# Shaping a minibinder for CCN3

The target is the IGFBP N-terminal domain of human CCN family member 3 (CCN3). The site combines cysteine- and proline-rich loops with short strands bearing hydrophobic side chains.

Target sequence: TQRCPPQCPGRCPATPPTCAPGVRAVLDGCSCCLVCARQRGESCSDLEPCDESSGLYCDRSADPSNQTGICTAV

Starting minibinder, 94 residues: GKKYRIKKVYLLDVEHKGRPALVLMIVLEDLETGEEYVLLLIKNIESEKDAEEFKEVAKIVKKYAGKEIPKKMKKFLRKNAKKYELRSNFNLNQ

Nothing here is measured: all structures and outcomes are computed predictions. Each mutant makes one or more swaps in the current lead, the best binder so far, and is compared with it. Residues belong to the binder unless marked as the target's.

## 1. Positions 36 and 89

Are lysine in place of Glu36 and tyrosine in place of Asn89 likely to make the binder stickier?

Prediction: No, likely about unchanged. The starting design stays.

Asn89 rests against target Cys8, and the larger tyrosine also reaches target Gly10, Arg11 and Cys12. Position 36 only grazes the target either way. Meanwhile, Glu15 and Arg87 each lose a hydrogen bond to the target backbone, which may offset the added packing.

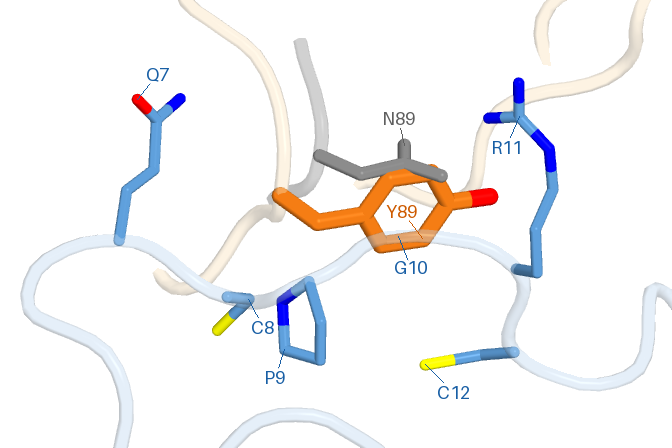
Tyrosine (orange) in place of Asn89 (gray), beside target residues Gln7 through Cys12 (blue). Only one of the repeated predictions is pictured each time, with dashes for its possible hydrogen bonds; the discussion ignores those that don't recur across predictions.

## 2. Position 15

With glutamine in place of Glu15, does binding drop?

Prediction: No, it is expected to climb. This mutant becomes the current lead.

Both residues pair the binder's first strand with the backbone of target Ala25 and Leu27. In this pose, glutamate sits near negatively charged target Asp51 with no compensating salt bridge, so neutral glutamine plausibly relieves repulsion. Hydrogen bonds to target Ser53 disappear, while His16 gains one to target Ser31.

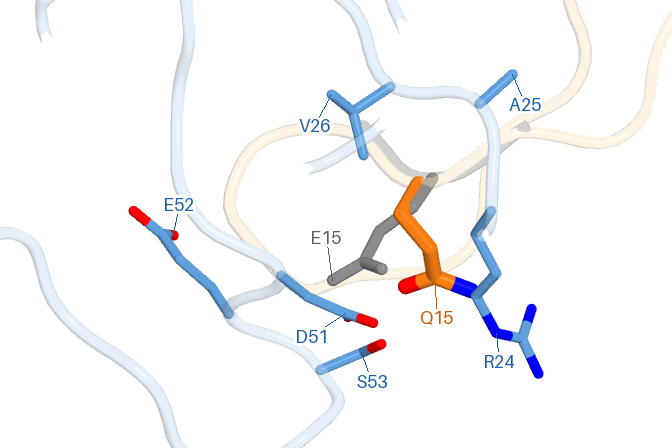
Glutamine in place of Glu15, with target Arg24, Asp51 and Ser53.

## 3. Positions 16 and 40

Do arginine in place of His16 and asparagine in place of Leu40 sacrifice binding strength?

Prediction: No, computed strength improves. Both swaps carry forward.

Like histidine, Arg16 lies against target Leu27 and hydrogen-bonds to target Ser31. On the third strand, Leu40 only brushes the target, whereas asparagine's amide bonds to the backbone of target Cys32. Val14 also gains contact with target Leu27. The swaps arrive together, so neither can claim the credit.

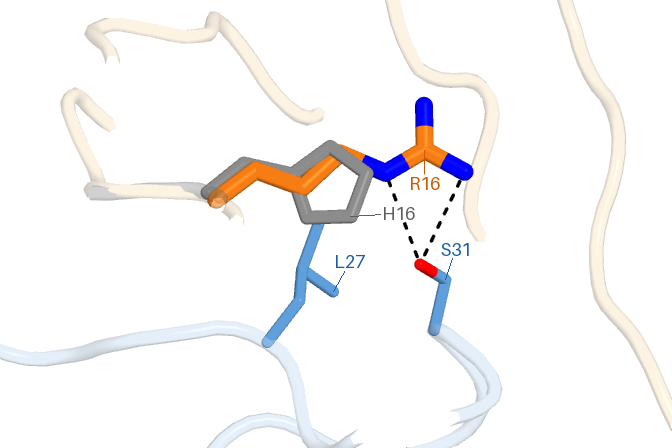
Arginine in place of His16, with target Leu27 and Ser31.

## 4. Position 89

How does the mutant with phenylalanine in place of Asn89 compare with the current lead?

Prediction: It is modelled to bind slightly more weakly and is set aside.

In the current lead, this loop asparagine hydrogen-bonds to the backbone of target Gly10. Phenylalanine lies across target Pro9, Gly10 and Arg11, but its ring cannot make that bond. The packing apparently falls just short of repaying the loss.

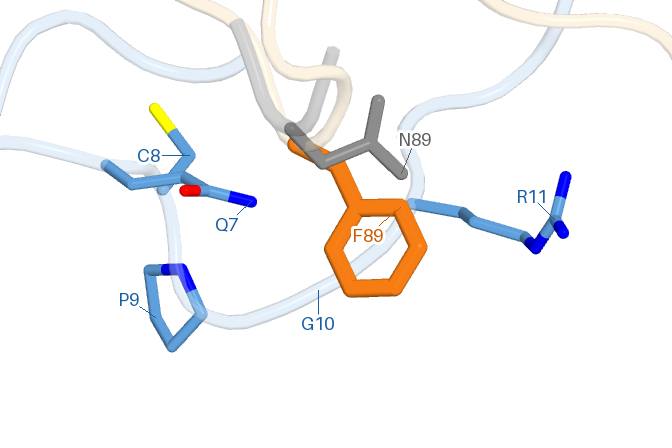
Phenylalanine in place of Asn89, with target Gln7 through Arg11.

## 5. Positions 15 and 25

Are glutamate in place of Gln15 and tyrosine in place of Met25 likely to make the binder stickier?

Prediction: No, it is expected to be less sticky. Neither swap is kept.

Glutamate forms a salt bridge with target Arg24 but again approaches target Asp51. On the second strand, flexible Met25 fits along target Ala14, Thr15 and Pro16. Tyrosine keeps only the proline contact, adding target Leu34 and a hydrogen bond to the backbone of target Pro13. Its rigid ring may suit this loop less well, though this mutant cannot separate the swaps.

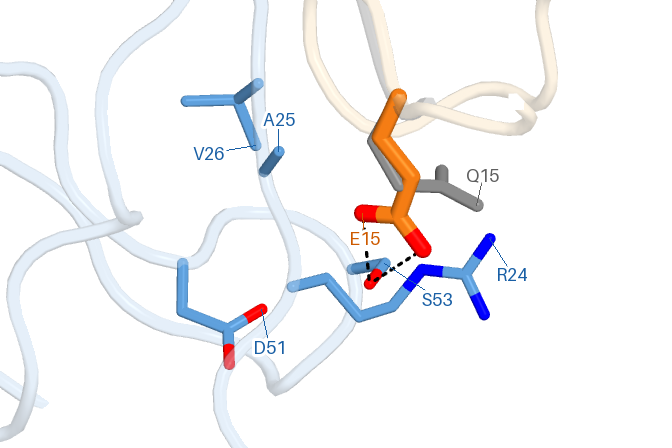
Glutamate in place of Gln15, with target Arg24, Asp51 and Ser53.

## 6. Position 17

With serine in place of Lys17, does binding drop?

Prediction: No, modelled binding holds about steady. The current lead stays.

This loop lysine only skims target Gly29 and Glu52, and serine skims just the latter. Shortening the side chain seems to remove little of value.

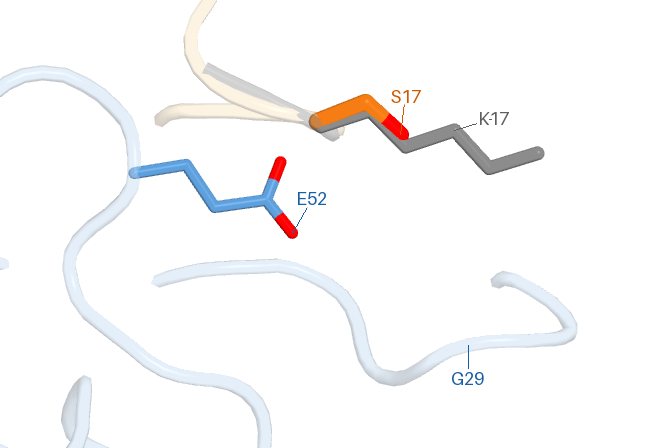
Serine in place of Lys17, with target Gly29 and Glu52.

## 7. Positions 8, 17 and 69

Do asparagine in place of Lys8, arginine in place of Lys17 and leucine in place of Ile69 sacrifice binding strength?

Prediction: No, computed strength improves slightly. All three join the current lead.

Arginine, with its long reach and several hydrogen-bond donors, bonds to the backbone of target Gly29, which lysine merely brushes. Positions 8 and 69 have no stable target contact before or after. The new bond is a plausible explanation, but the other swaps could act indirectly.

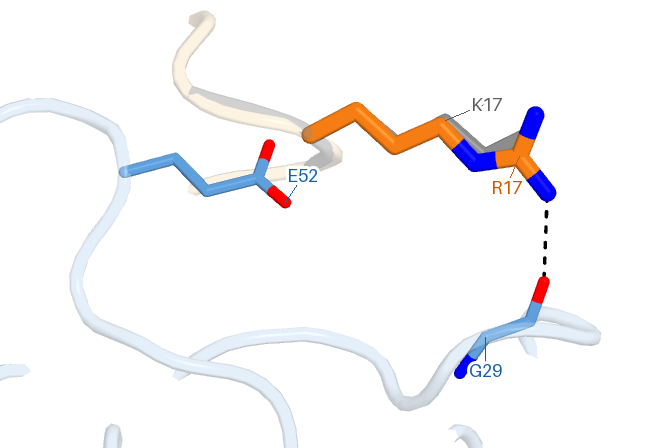
Arginine in place of Lys17, with target Gly29 and Glu52.

## 8. Positions 25, 35 and 90

How does the binder fare with tyrosine in place of Met25, aspartate in place of Glu35 and histidine in place of Phe90?

Prediction: It is expected to bind more weakly than the current lead, which stays.

Tyrosine again gives up methionine's packing against target Ala14 and Thr15. Glu35 forms a salt bridge with target Arg11, which the shorter aspartate loses. Position 90 remains at the fringe, near target Gln7. Either loss could matter, as could the disappearance of Arg17's bond to target Gly29.

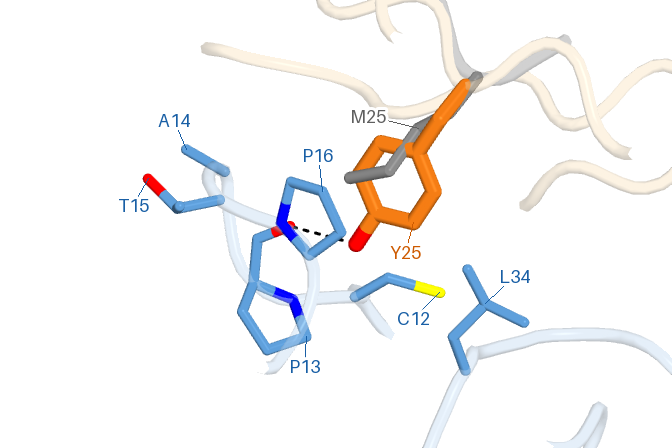
Tyrosine in place of Met25, with target Cys12 through Pro16 and Leu34.

## 9. Position 15

Is glutamate in place of Gln15, on its own, likely to make the binder stickier?

Prediction: No, likely about unchanged. Glutamine stays.

This reverses mutant 2 without undoing its gain. Unlike in the starting design, glutamate here forms a salt bridge with target Arg24, which may balance repulsion from target Asp51. The backbone pairing survives. The result also points toward tyrosine as the likelier problem in mutant 5.

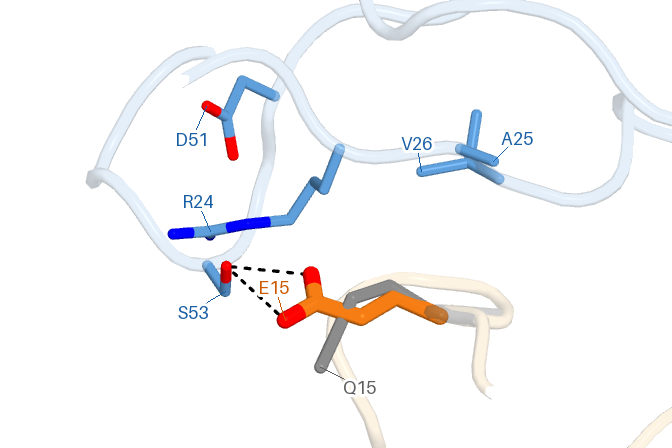
Glutamate in place of Gln15, with target Arg24, Ala25 and Asp51.

## 10. Positions 10, 15 and 40

With asparagine in place of Tyr10, glutamate in place of Gln15 and leucine in place of Asn40, does binding drop?

Prediction: No, computed binding holds roughly steady. The current lead is retained.

Position 10 still touches target Pro16. Leucine forfeits Asn40's bond to target Cys32, while Glu15 and Asp13 both gain salt bridges with target Arg24. Gains may cancel losses, and the Asn40 bond appears dispensable in this combination.

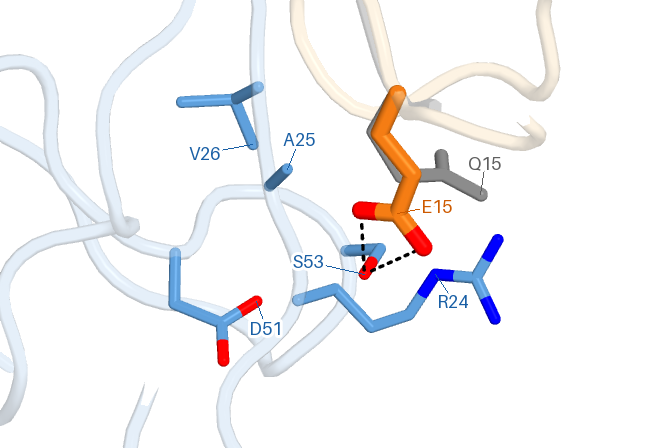
Glutamate in place of Gln15, with target Arg24, Val26 and Asp51.

## 11. Positions 14, 17 and 40

Do leucine in place of Val14, threonine in place of Arg17 and tryptophan in place of Asn40 sacrifice binding strength?

Prediction: Yes, a great deal of predicted strength is lost. The mutant is discarded.

In the current lead, Val14 nestles among target Ala25, Leu27 and Leu34, while Arg17 and Asn40 bond to the target backbone. The mutant cannot be placed reliably on the target, so its contacts are unknown. Crowding at position 14 or 40 is only a guess.

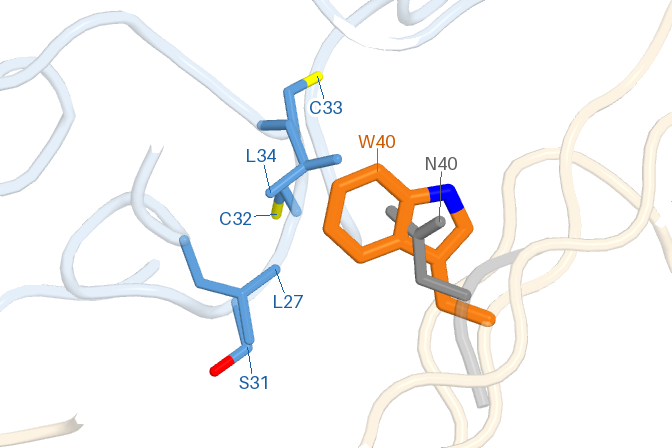
Tryptophan in place of Asn40, with target Leu27 and Ser31 through Leu34.

## 12. Positions 10 and 36

How does the mutant with phenylalanine in place of Tyr10 and valine in place of Glu36 compare?

Prediction: It is modelled to bind about as well as the current lead, which stays.

Phenylalanine preserves the ring against target Pro16, suggesting that tyrosine's hydroxyl adds little. Position 36 makes only glancing contact near target Ala14, whether charged or hydrophobic.

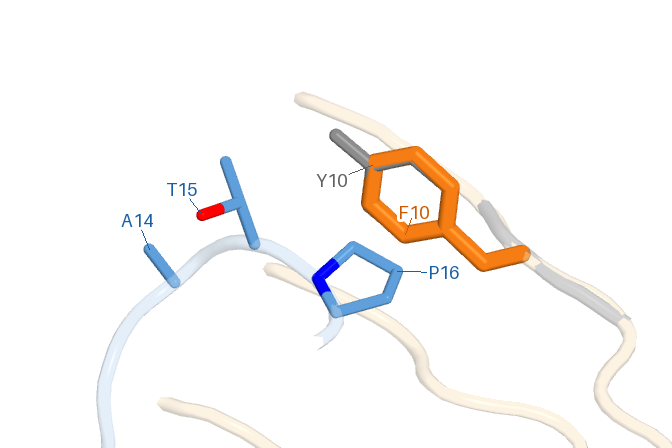
Phenylalanine in place of Tyr10, with target Ala14, Thr15 and Pro16.

## 13. Positions 23 and 89

Are lysine in place of Val23 and glutamine in place of Asn89 likely to make the binder stickier?

Prediction: No, it is expected to be far less sticky. Neither swap is kept.

Val23, on the second strand, presses against target Leu27 and Leu34. Lysine hardly engages them and brings a charge to a greasy patch. Glutamine hydrogen-bonds to the backbone of target Arg11, replacing Asn89's bonds to target Gln7 and Gly10. Lysine seems the likelier culprit, since other swaps at position 89 have mild outcomes, but it is not tested alone.

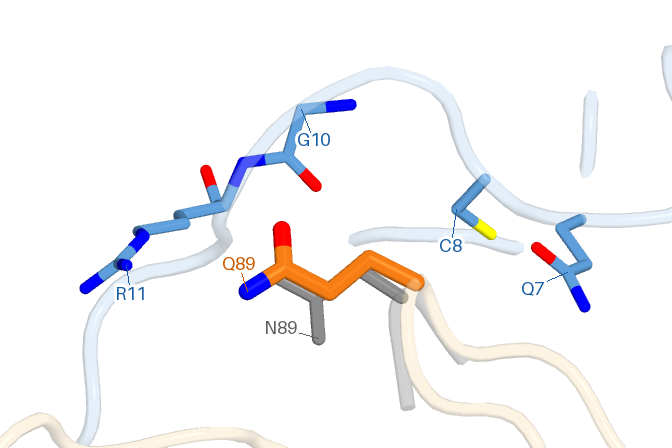
Glutamine in place of Asn89, with target Gln7, Cys8, Gly10 and Arg11.

## 14. Position 12

With tryptophan in place of Leu12, does binding drop?

Prediction: Yes, computed binding drops sharply. Leucine stays.

Leu12, on the first strand, touches target Pro16. Tryptophan also reaches target Pro17, Ala25 and Leu34, but nearby Val14 loses its packing against target Ala25, Leu27 and Leu34. The bulky ring seems to pry valine off its patch: a side chain can gain contacts while the interface as a whole suffers.

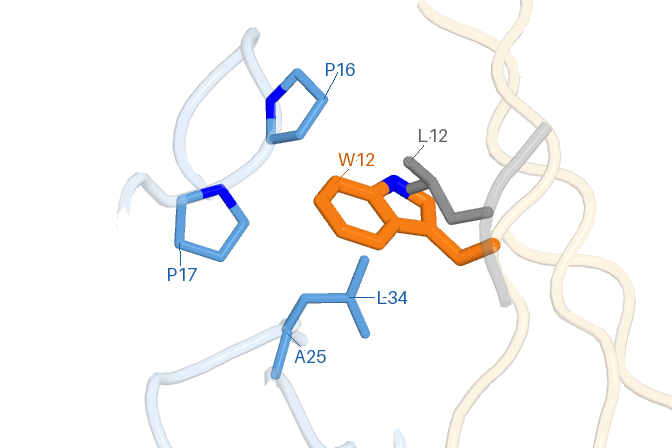
Tryptophan in place of Leu12, with target Pro16, Pro17, Ala25 and Leu34.

## 15. Positions 15, 16 and 38

Do glutamate in place of Gln15, lysine in place of Arg16 and leucine in place of Val38 sacrifice binding strength?

Prediction: No, modelled strength is roughly preserved. The current lead stays.

Glutamate again pairs with target Arg24 while sitting near target Asp51. Lysine keeps arginine's contact with target Leu27 but loses the bond to target Ser31. Leucine, like valine, rests on target Cys12. The retained packing may explain why so little changes.

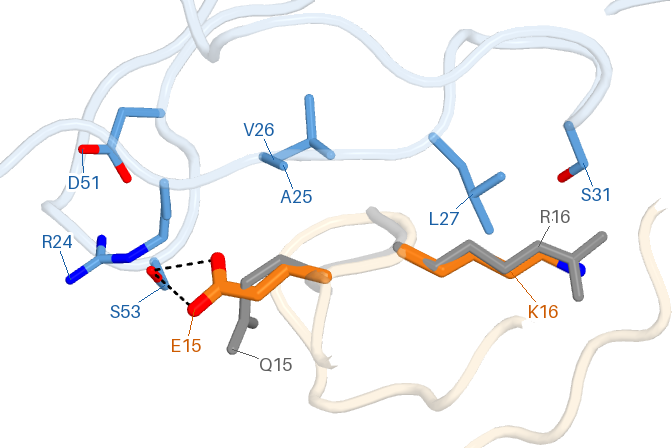
Glutamate in place of Gln15 and lysine in place of Arg16, with target Arg24, Leu27, Ser31 and Asp51.

## The resulting design

Mutant 7 is the overall best, predicted to bind far better than the starting design. It carries Asn8, Gln15, Arg16, Arg17, Asn40 and Leu69.

Final sequence: GKKYRIKNVYLLDVQRRGRPALVLMIVLEDLETGEEYVLNLIKNIESEKDAEEFKEVAKIVKKYAGKELPKKMKKFLRKNAKKYELRSNFNLNQ

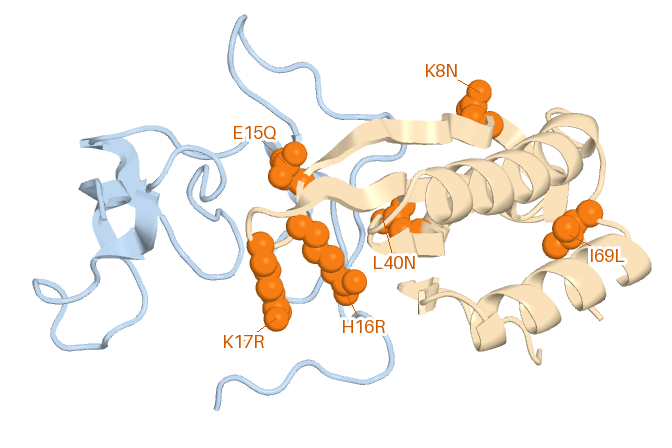
The final complex, with the target pale blue, the binder pale orange and side chains that differ from the start as orange spheres.

## What this target wants

The predictions favor modestly sized hydrophobic side chains at the center: Val14 and Val23 against target Leu27 and Leu34, Leu12 on target Pro16, and flexible Met25 along target Ala14 through Pro16.

Around that center, they favor polar side chains that reach the target backbone, as Arg17, Asn40, Arg87 and Asn89 do, although some of these bonds can be traded away. Arg16 lies against target Leu27, and Glu35 is long enough to pair with target Arg11. Position 15 supplies strand pairing and suits glutamine, with glutamate doing about as well when it bridges to target Arg24. Positions 10 and 36 appear tolerant.

The clearest thing to avoid is tryptophan at position 12. Combined swaps also cast suspicion on charge at 23, tyrosine at 25 and extra bulk at 14 or 40. In these models, preserving the close hydrophobic fit matters more than adding contacts.